Q: How does a small protein grip a surface where greasy side chains lie beside charged arginines? That is the problem at this site on a mycobacterial NHL repeat family protein.

The target sequence: MDRGQTSVTAVGVDGNAEQALRAGLGATTVTADPVGRVLVADTRGGQLLVFGVDPLILRQAYPVRQAPYGLAGSRQLAWVSQTATNMVIGYDLSTGIPVERVRYPTVRQPNSLTFDDASGTLYVVSGSGDGVQVIEHAAGGR

The starting 66-residue minibinder: GFRYVKYRYRNLNGKIRYVEIPIDEDVTIVYSYYKLIRLKGENYLVVHMFDEYGEPYTFVFLVDDD

Backbone model:
């Protein structure tokens, strides 16, 4: 599936993230995490983008297939939903290359994610009426 | 903005290929290296780049082995 299209634009990645959110062409969701990064799901491009802040600079790009959309940052993991397959993945970003640590099946259309660092609970909100899924100790806990 | 770097690599079949890597215009890359990894039938190109201050940047692509 690679054709270079996911990494080539005339505008640049931060501009593409802004334009895609407005135009709906690629990058669709943005969140911050507690360790000071900005995460972007590029839904049509099939990737997770990771920005450092102060200044805002693209640091990592990692392929995430199957229409990545929902995002939640946390102290341990970056959470990304795959809406084409109704999955959520927890990525460890601490090594400089995202490493999948966990994945869970989800409610249909897992469009919105929230993670509570205090409890270790991931909440997954269905865009198709399945309600809210609660995954306790989602990062692999105690 | 971004500057797009045409990054040359040799794929698993020995063919020369390129990817486009977006680099912020404020960043000066001083060296890089890559690895090709095959996992579960997928080919990944992992590009490690480093700026003049030693800060790391990592770009991963799904690539074909043709």

A: It has to cover nonpolar surface without stranding polar groups away from water. Every structure here, and every gain, loss or unchanged result, is a computed estimate rather than a measurement.

Q: What does the binder edit Tyr57→Phe do?

A: The starting design has no reliable placement, so its tyrosine's contacts are unknown. The calculation favors this candidate, making it the baseline, the design on which further edits build. Phe57 lies against target Ile57, Leu58 and Arg59. Dropping the hydroxyl probably suits this largely nonpolar patch.

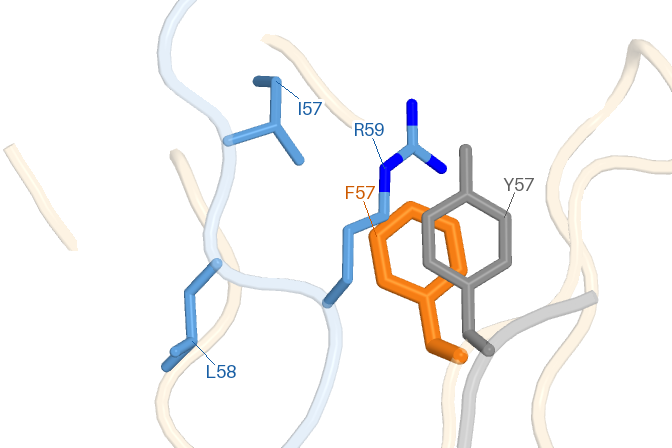
Tyr57→Phe, with the old side chain gray, the new one orange, and target Ile57, Leu58 and Arg59 blue. Each close-up shows one of several predicted models, with close polar atoms joined by dashes; only those that persist from model to model count as bonds in the text.

Q: And Phe2→Met/Glu42→Gln?

A: Phe2 rests on target Ala23, Phe51 and Leu58, while Glu42 forms a salt bridge with target Arg65. The pair is disfavored. No dependable pose emerges, and the lost ring cannot be separated from the lost charge.

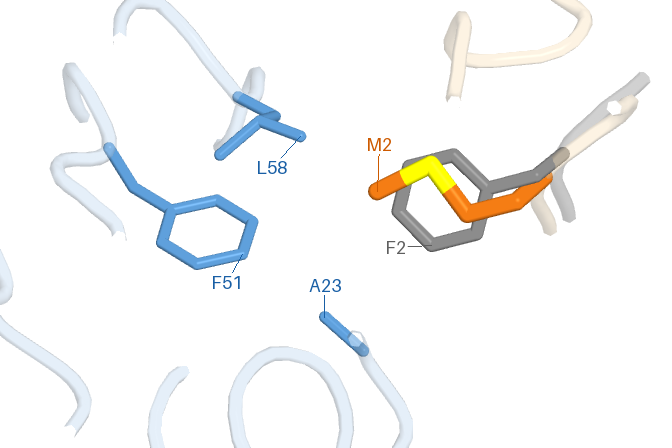
Phe2→Met beside target Ala23, Phe51 and Leu58.

Q: What about Phe59→Tyr/Leu62→Ala?

A: Phe59 covers target Leu58, and Leu62 meets target Pro63 and Arg65. The calculation strongly disfavors this candidate and cannot place it reliably. Adding a hydroxyl near leucine or shortening a packing side chain could each be costly.

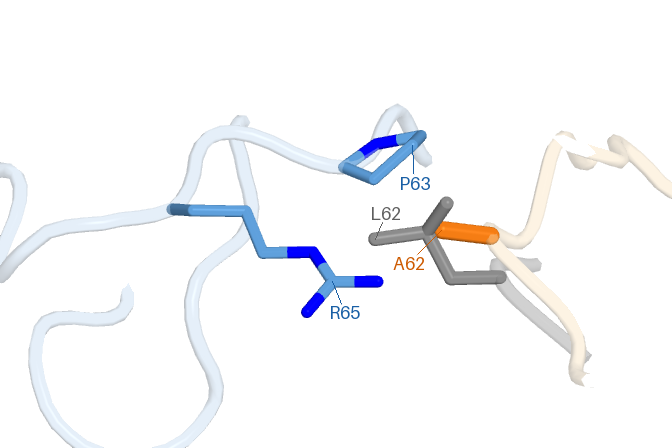
Leu62→Ala beside target Pro63 and Arg65.

Q: How does Phe2→Leu/His48→Met fare?

A: Phe2 sits on target Ala23, Phe51 and Leu58, and His48 on target Ile97. The candidate is disfavored, with an uncertain pose. Both edits remove flat rings, so shape may matter beyond greasiness.

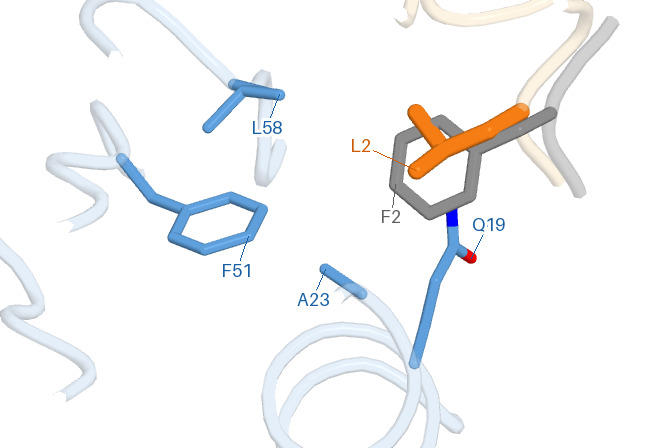
Phe2→Leu with target Gln19, Ala23, Phe51 and Leu58.

Q: What happens with Tyr4→Ile/Glu42→Ile?

A: Tyr4 has no lasting target contact, while Glu42 pairs with target Arg65. The calculation is essentially indifferent, so the baseline stays. Neither isoleucine holds a contact, suggesting that this salt bridge is dispensable here.

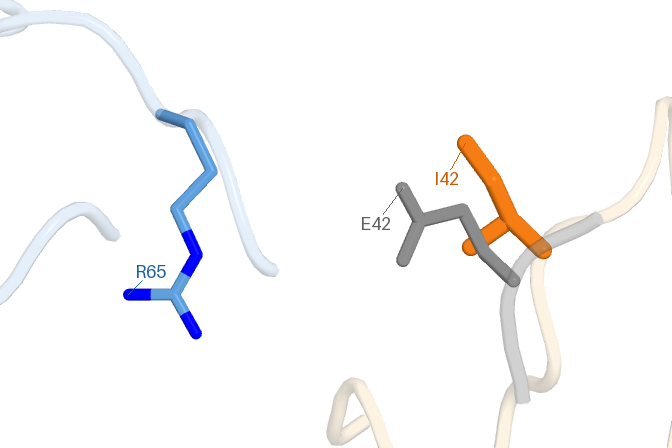
Glu42→Ile near target Arg65.

Q: And Glu20→Lys/Glu42→Gln?

A: Glu20 lacks a consistent target partner, and Glu42 has its bridge to target Arg65. This combination is disfavored and yields no trustworthy pose. Both edits make the binder more positive, which may suit an arginine-bearing site poorly.

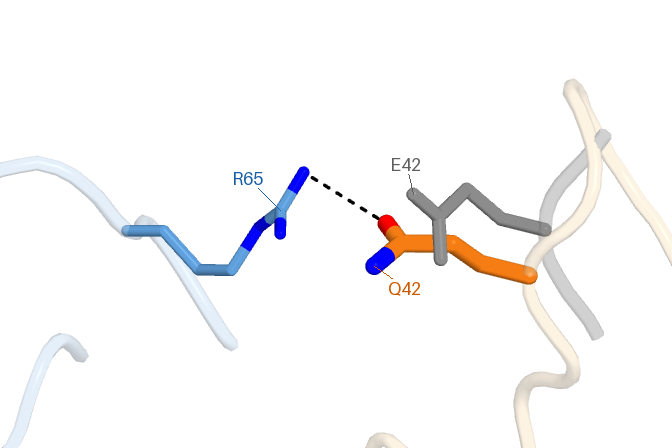
Glu42→Gln near target Arg65.

Q: What comes of Phe2→Tyr/Tyr44→Leu/Phe57→Leu?

A: Phe2 touches target Ala23, Phe51 and Leu58; Tyr44 meets target Pro63; Phe57 spans target Ile57 through Arg59. The calculation favors the trio, and all three enter the baseline.

Tyr2 hydrogen-bonds to the backbone of target Gln19 and lies along that helix at Gln19, Arg22 and Ala23. Both new leucines merely graze the target. Elsewhere, binder Tyr4 gains a hydrogen bond to target Arg22's backbone, and binder Asp51 a salt bridge with target Arg59. These polar links may outweigh the reduced packing, though no single edit can take credit.

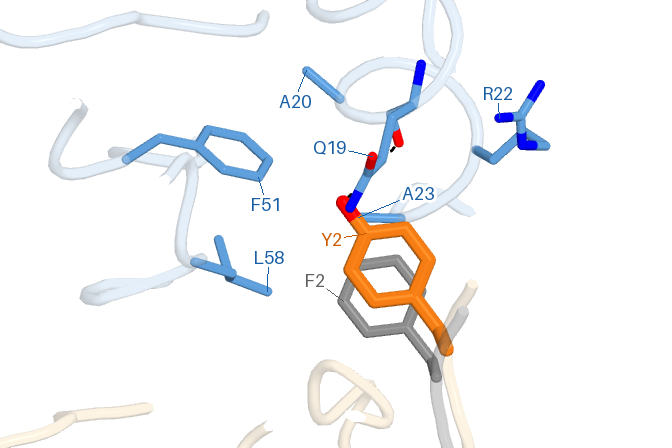
Phe2→Tyr among target Gln19, Arg22, Ala23, Phe51 and Leu58.

Q: How about Asp51→Trp/Thr58→Tyr/Val60→Trp?

A: Asp51 pairs with target Arg59. Thr58 makes backbone-to-backbone hydrogen bonds with target Arg59 and Ala61, and Val60 with that same Ala61. Thr58 also contacts target Ile97, and Val60 target Tyr62 and Pro63. The candidate is heavily disfavored, with no clear pose. Three bulky rings could crowd the paired strands, and the acidic partner is gone too.

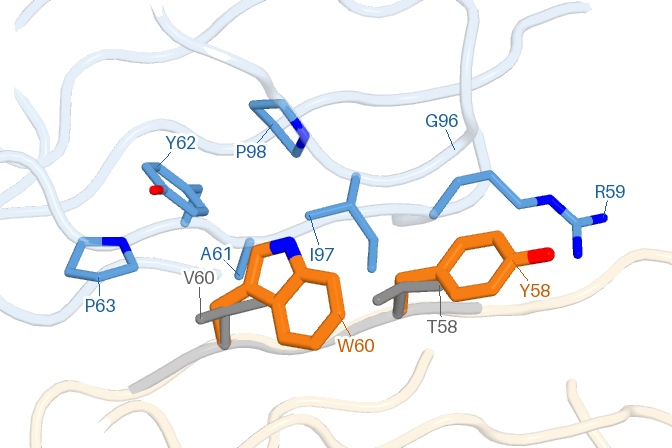
Val60→Trp/Thr58→Tyr overlaid on the earlier pose, with target Arg59, Ala61, Tyr62, Pro63 and Ile97.

Q: What does Tyr2→Phe/Thr58→Ile do?

A: Tyr2 bonds to target Gln19's backbone, while Thr58 pairs with the target strand beside target Ile97. The calculation sharply disfavors this candidate, leaving its placement unresolved. Each edit removes a hydroxyl. Isoleucine can still make backbone bonds, so any cost there presumably comes from its side chain.

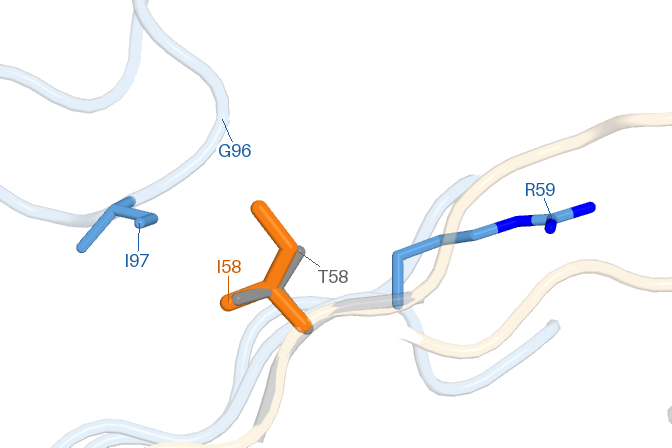
Thr58→Ile overlaid on the earlier pose, with target Arg59, Gly96 and Ile97.

Q: And Tyr9→Phe/Pro22→Glu/Leu57→Tyr?

A: Tyr9 has no regular target contact, Pro22 rests on target Leu58, and Leu57 brushes target Leu58 and Arg59. The set is disfavored.

Phe9 remains unengaged. Glu22 touches target Ala23 and Leu58 and bonds to target Gly24's backbone, while Tyr57 meets target Ile57 and Arg59. Binder Glu55 replaces Asp51 as that arginine's partner, and binder Tyr4 loses its hydrogen bond. The new contacts apparently fail to repay the rearrangement.

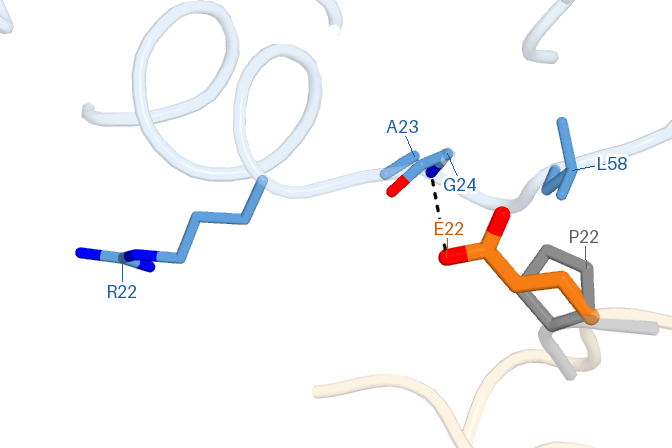
Pro22→Glu with target Arg22, Ala23, Gly24 and Leu58.

Q: What about Asp24→Glu/Glu42→Asp?

A: Asp24 hydrogen-bonds to target Gln19 and the backbone of target Leu58, and touches target Ile57. Glu42 pairs with target Arg65. These edits are strongly disfavored, and no reliable pose remains. Charge is conserved, so side-chain reach at either position is a plausible cause.

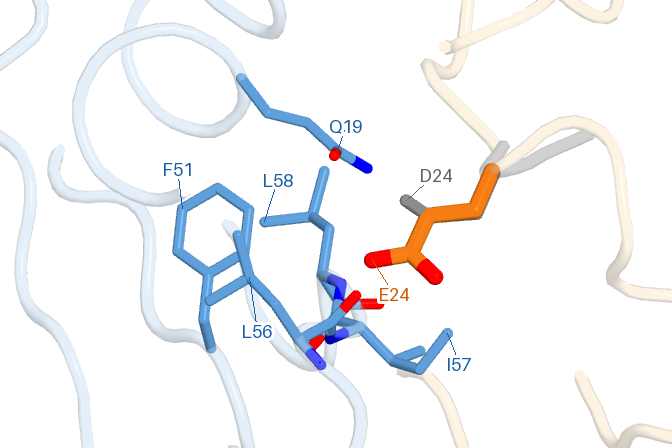
Asp24→Glu overlaid on the earlier pose, with target Gln19, Ile57 and Leu58.

Q: How does Tyr2→Leu/Glu42→Gly/Glu55→Asp come out?

A: Tyr2 holds the target helix, Glu42 reaches target Arg65, and Glu55 skims target Arg59. The calculation disfavors this by a wide margin and gives no firm placement. Leucine lacks tyrosine's ring and hydroxyl, and glycine may loosen a binder strand.

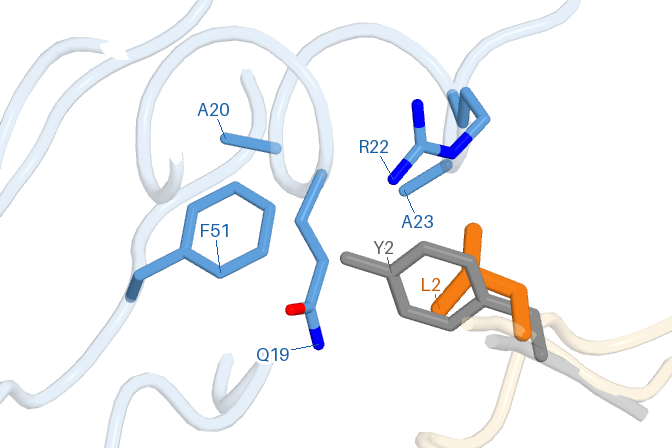
Tyr2→Leu overlaid on the earlier pose, with target Gln19, Arg22 and Ala23.

Q: And Tyr2→Leu/Leu57→Trp?

A: Tyr2 lies along target Gln19, Arg22 and Ala23, while Leu57 lightly touches target Leu58 and Arg59. This pair is also heavily disfavored, its pose uncertain. The shared loss of Tyr2 is suggestive, although tryptophan's bulk could contribute.

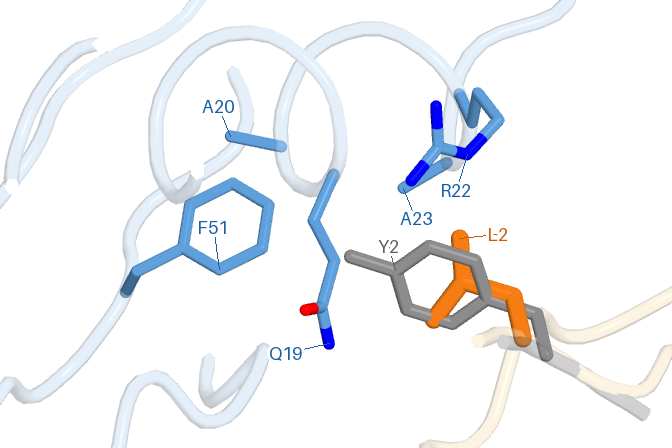
Tyr2→Leu superimposed on the earlier pose, near target Gln19, Arg22, Ala23 and Phe51.

Q: What happens with Asp26→Tyr/His48→Tyr?

A: Asp26, in a loop, has no stable target contact, and His48 now only grazes target Ile97. Favored by the calculation, this candidate becomes the baseline.

Tyr26 covers target Pro55 and Ile57 and hydrogen-bonds to target Leu56's backbone, while Tyr48 settles against target Ile97. Binder Tyr4 loses its hydrogen bond, and binder Asp24 its packing with target Ile57. The added nonpolar coverage probably compensates, though each ring's share is unknown.

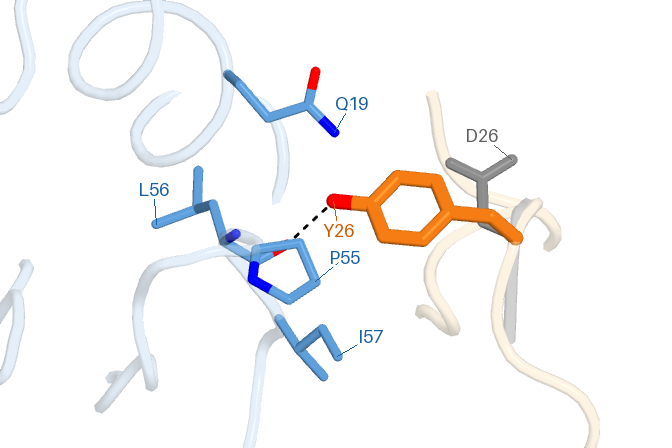
Asp26→Tyr with target Gln19, Pro55, Leu56 and Ile57.

Q: What about Asp24→Met/Arg38→Lys?

A: Asp24 bonds to target Leu58's backbone, whereas Arg38 has no persistent target partner. The calculation favors the pair, and both are carried forward. Met24 nestles against target Gln19 and Leu56, and Lys38 stays unengaged. Binder Tyr26 gains packing with target Leu56, while binder Pro22 leaves target Leu58. Methionine may be easier to bury here than a charged carboxylate.

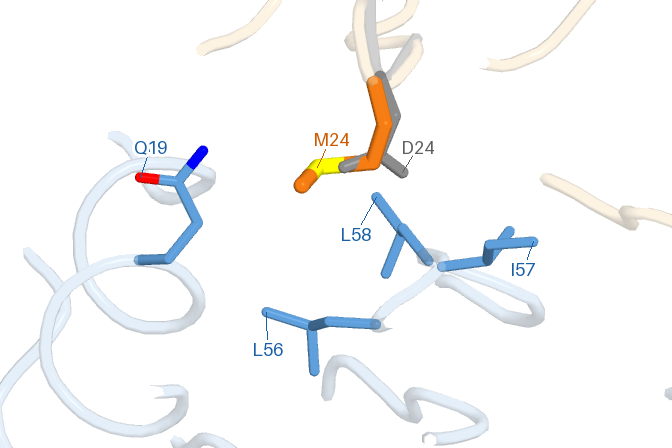
Asp24→Met with target Gln19, Leu56, Ile57 and Leu58.

Q: How does Tyr26→Asp/Pro56→Glu/Leu57→Tyr fare?

A: Tyr26 covers target Pro55 and Leu56, Pro56's backbone bonds to target Arg59, and Leu57 brushes target Ile57 through Arg59. The candidate is strongly disfavored and cannot be placed with confidence. Losing the loop's ring, losing proline's rigidity or restoring the hydroxyl at binder position 57 could each contribute.

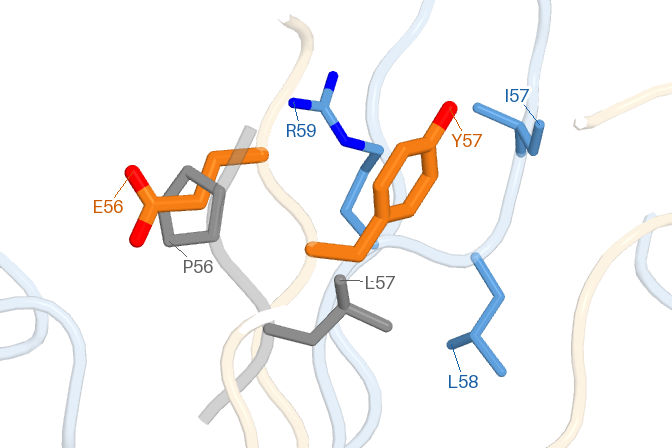
Leu57→Tyr/Pro56→Glu beside target Ile57, Leu58 and Arg59.

Q: And Lys38→Arg?

A: Lys38 makes no sustained target contact. The calculation rates the reversal about level, so the baseline keeps lysine. Arginine finds no steady partner either, which points to Met24 as the source of the earlier paired gain.

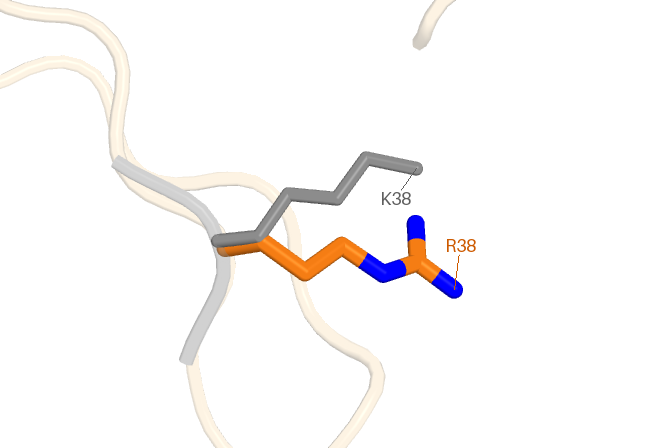
Lys38→Arg, with no target residue near enough to draw.

Q: Which design stands highest overall?

A: The current baseline, strongly favored over the start and with a confidently predicted interface. Its net edits are Phe2→Tyr/Asp24→Met/Asp26→Tyr/Arg38→Lys/Tyr44→Leu/His48→Tyr/Tyr57→Leu.

Its sequence: GYRYVKYRYRNLNGKIRYVEIPIMEYVTIVYSYYKLIKLKGENLLVVYMFDEYGEPLTFVFLVDDD

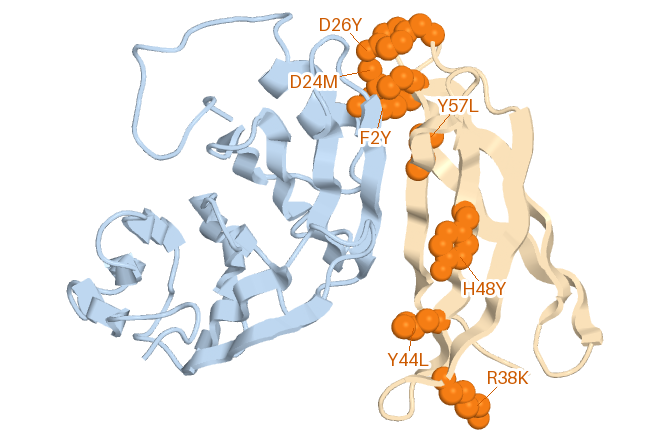
The whole final complex, target pale blue and binder pale orange, with side chains that differ from the start as orange spheres.

Q: What does this target want from a binder?

A: The predictions favor a strand paired with the backbone of target Arg59 and Ala61, using compact binder residues Thr58 and Val60, with nonpolar Phe59 and Leu62 alongside. Around it, the favored binder puts Tyr2 on the target helix, uncharged Met24 and aromatic Tyr26 against target Leu56, and Tyr48 on target Ile97. Binder Asp51 supplies an acid for target Arg59, whereas binder Glu42's bridge to target Arg65 seems more negotiable.

The predictions lean against tyrosine at binder position 57, bulky rings at 58 and 60, and giving up tyrosine at 2 or 26. Only the first rests on an isolated edit; the others are inferred from edits made together.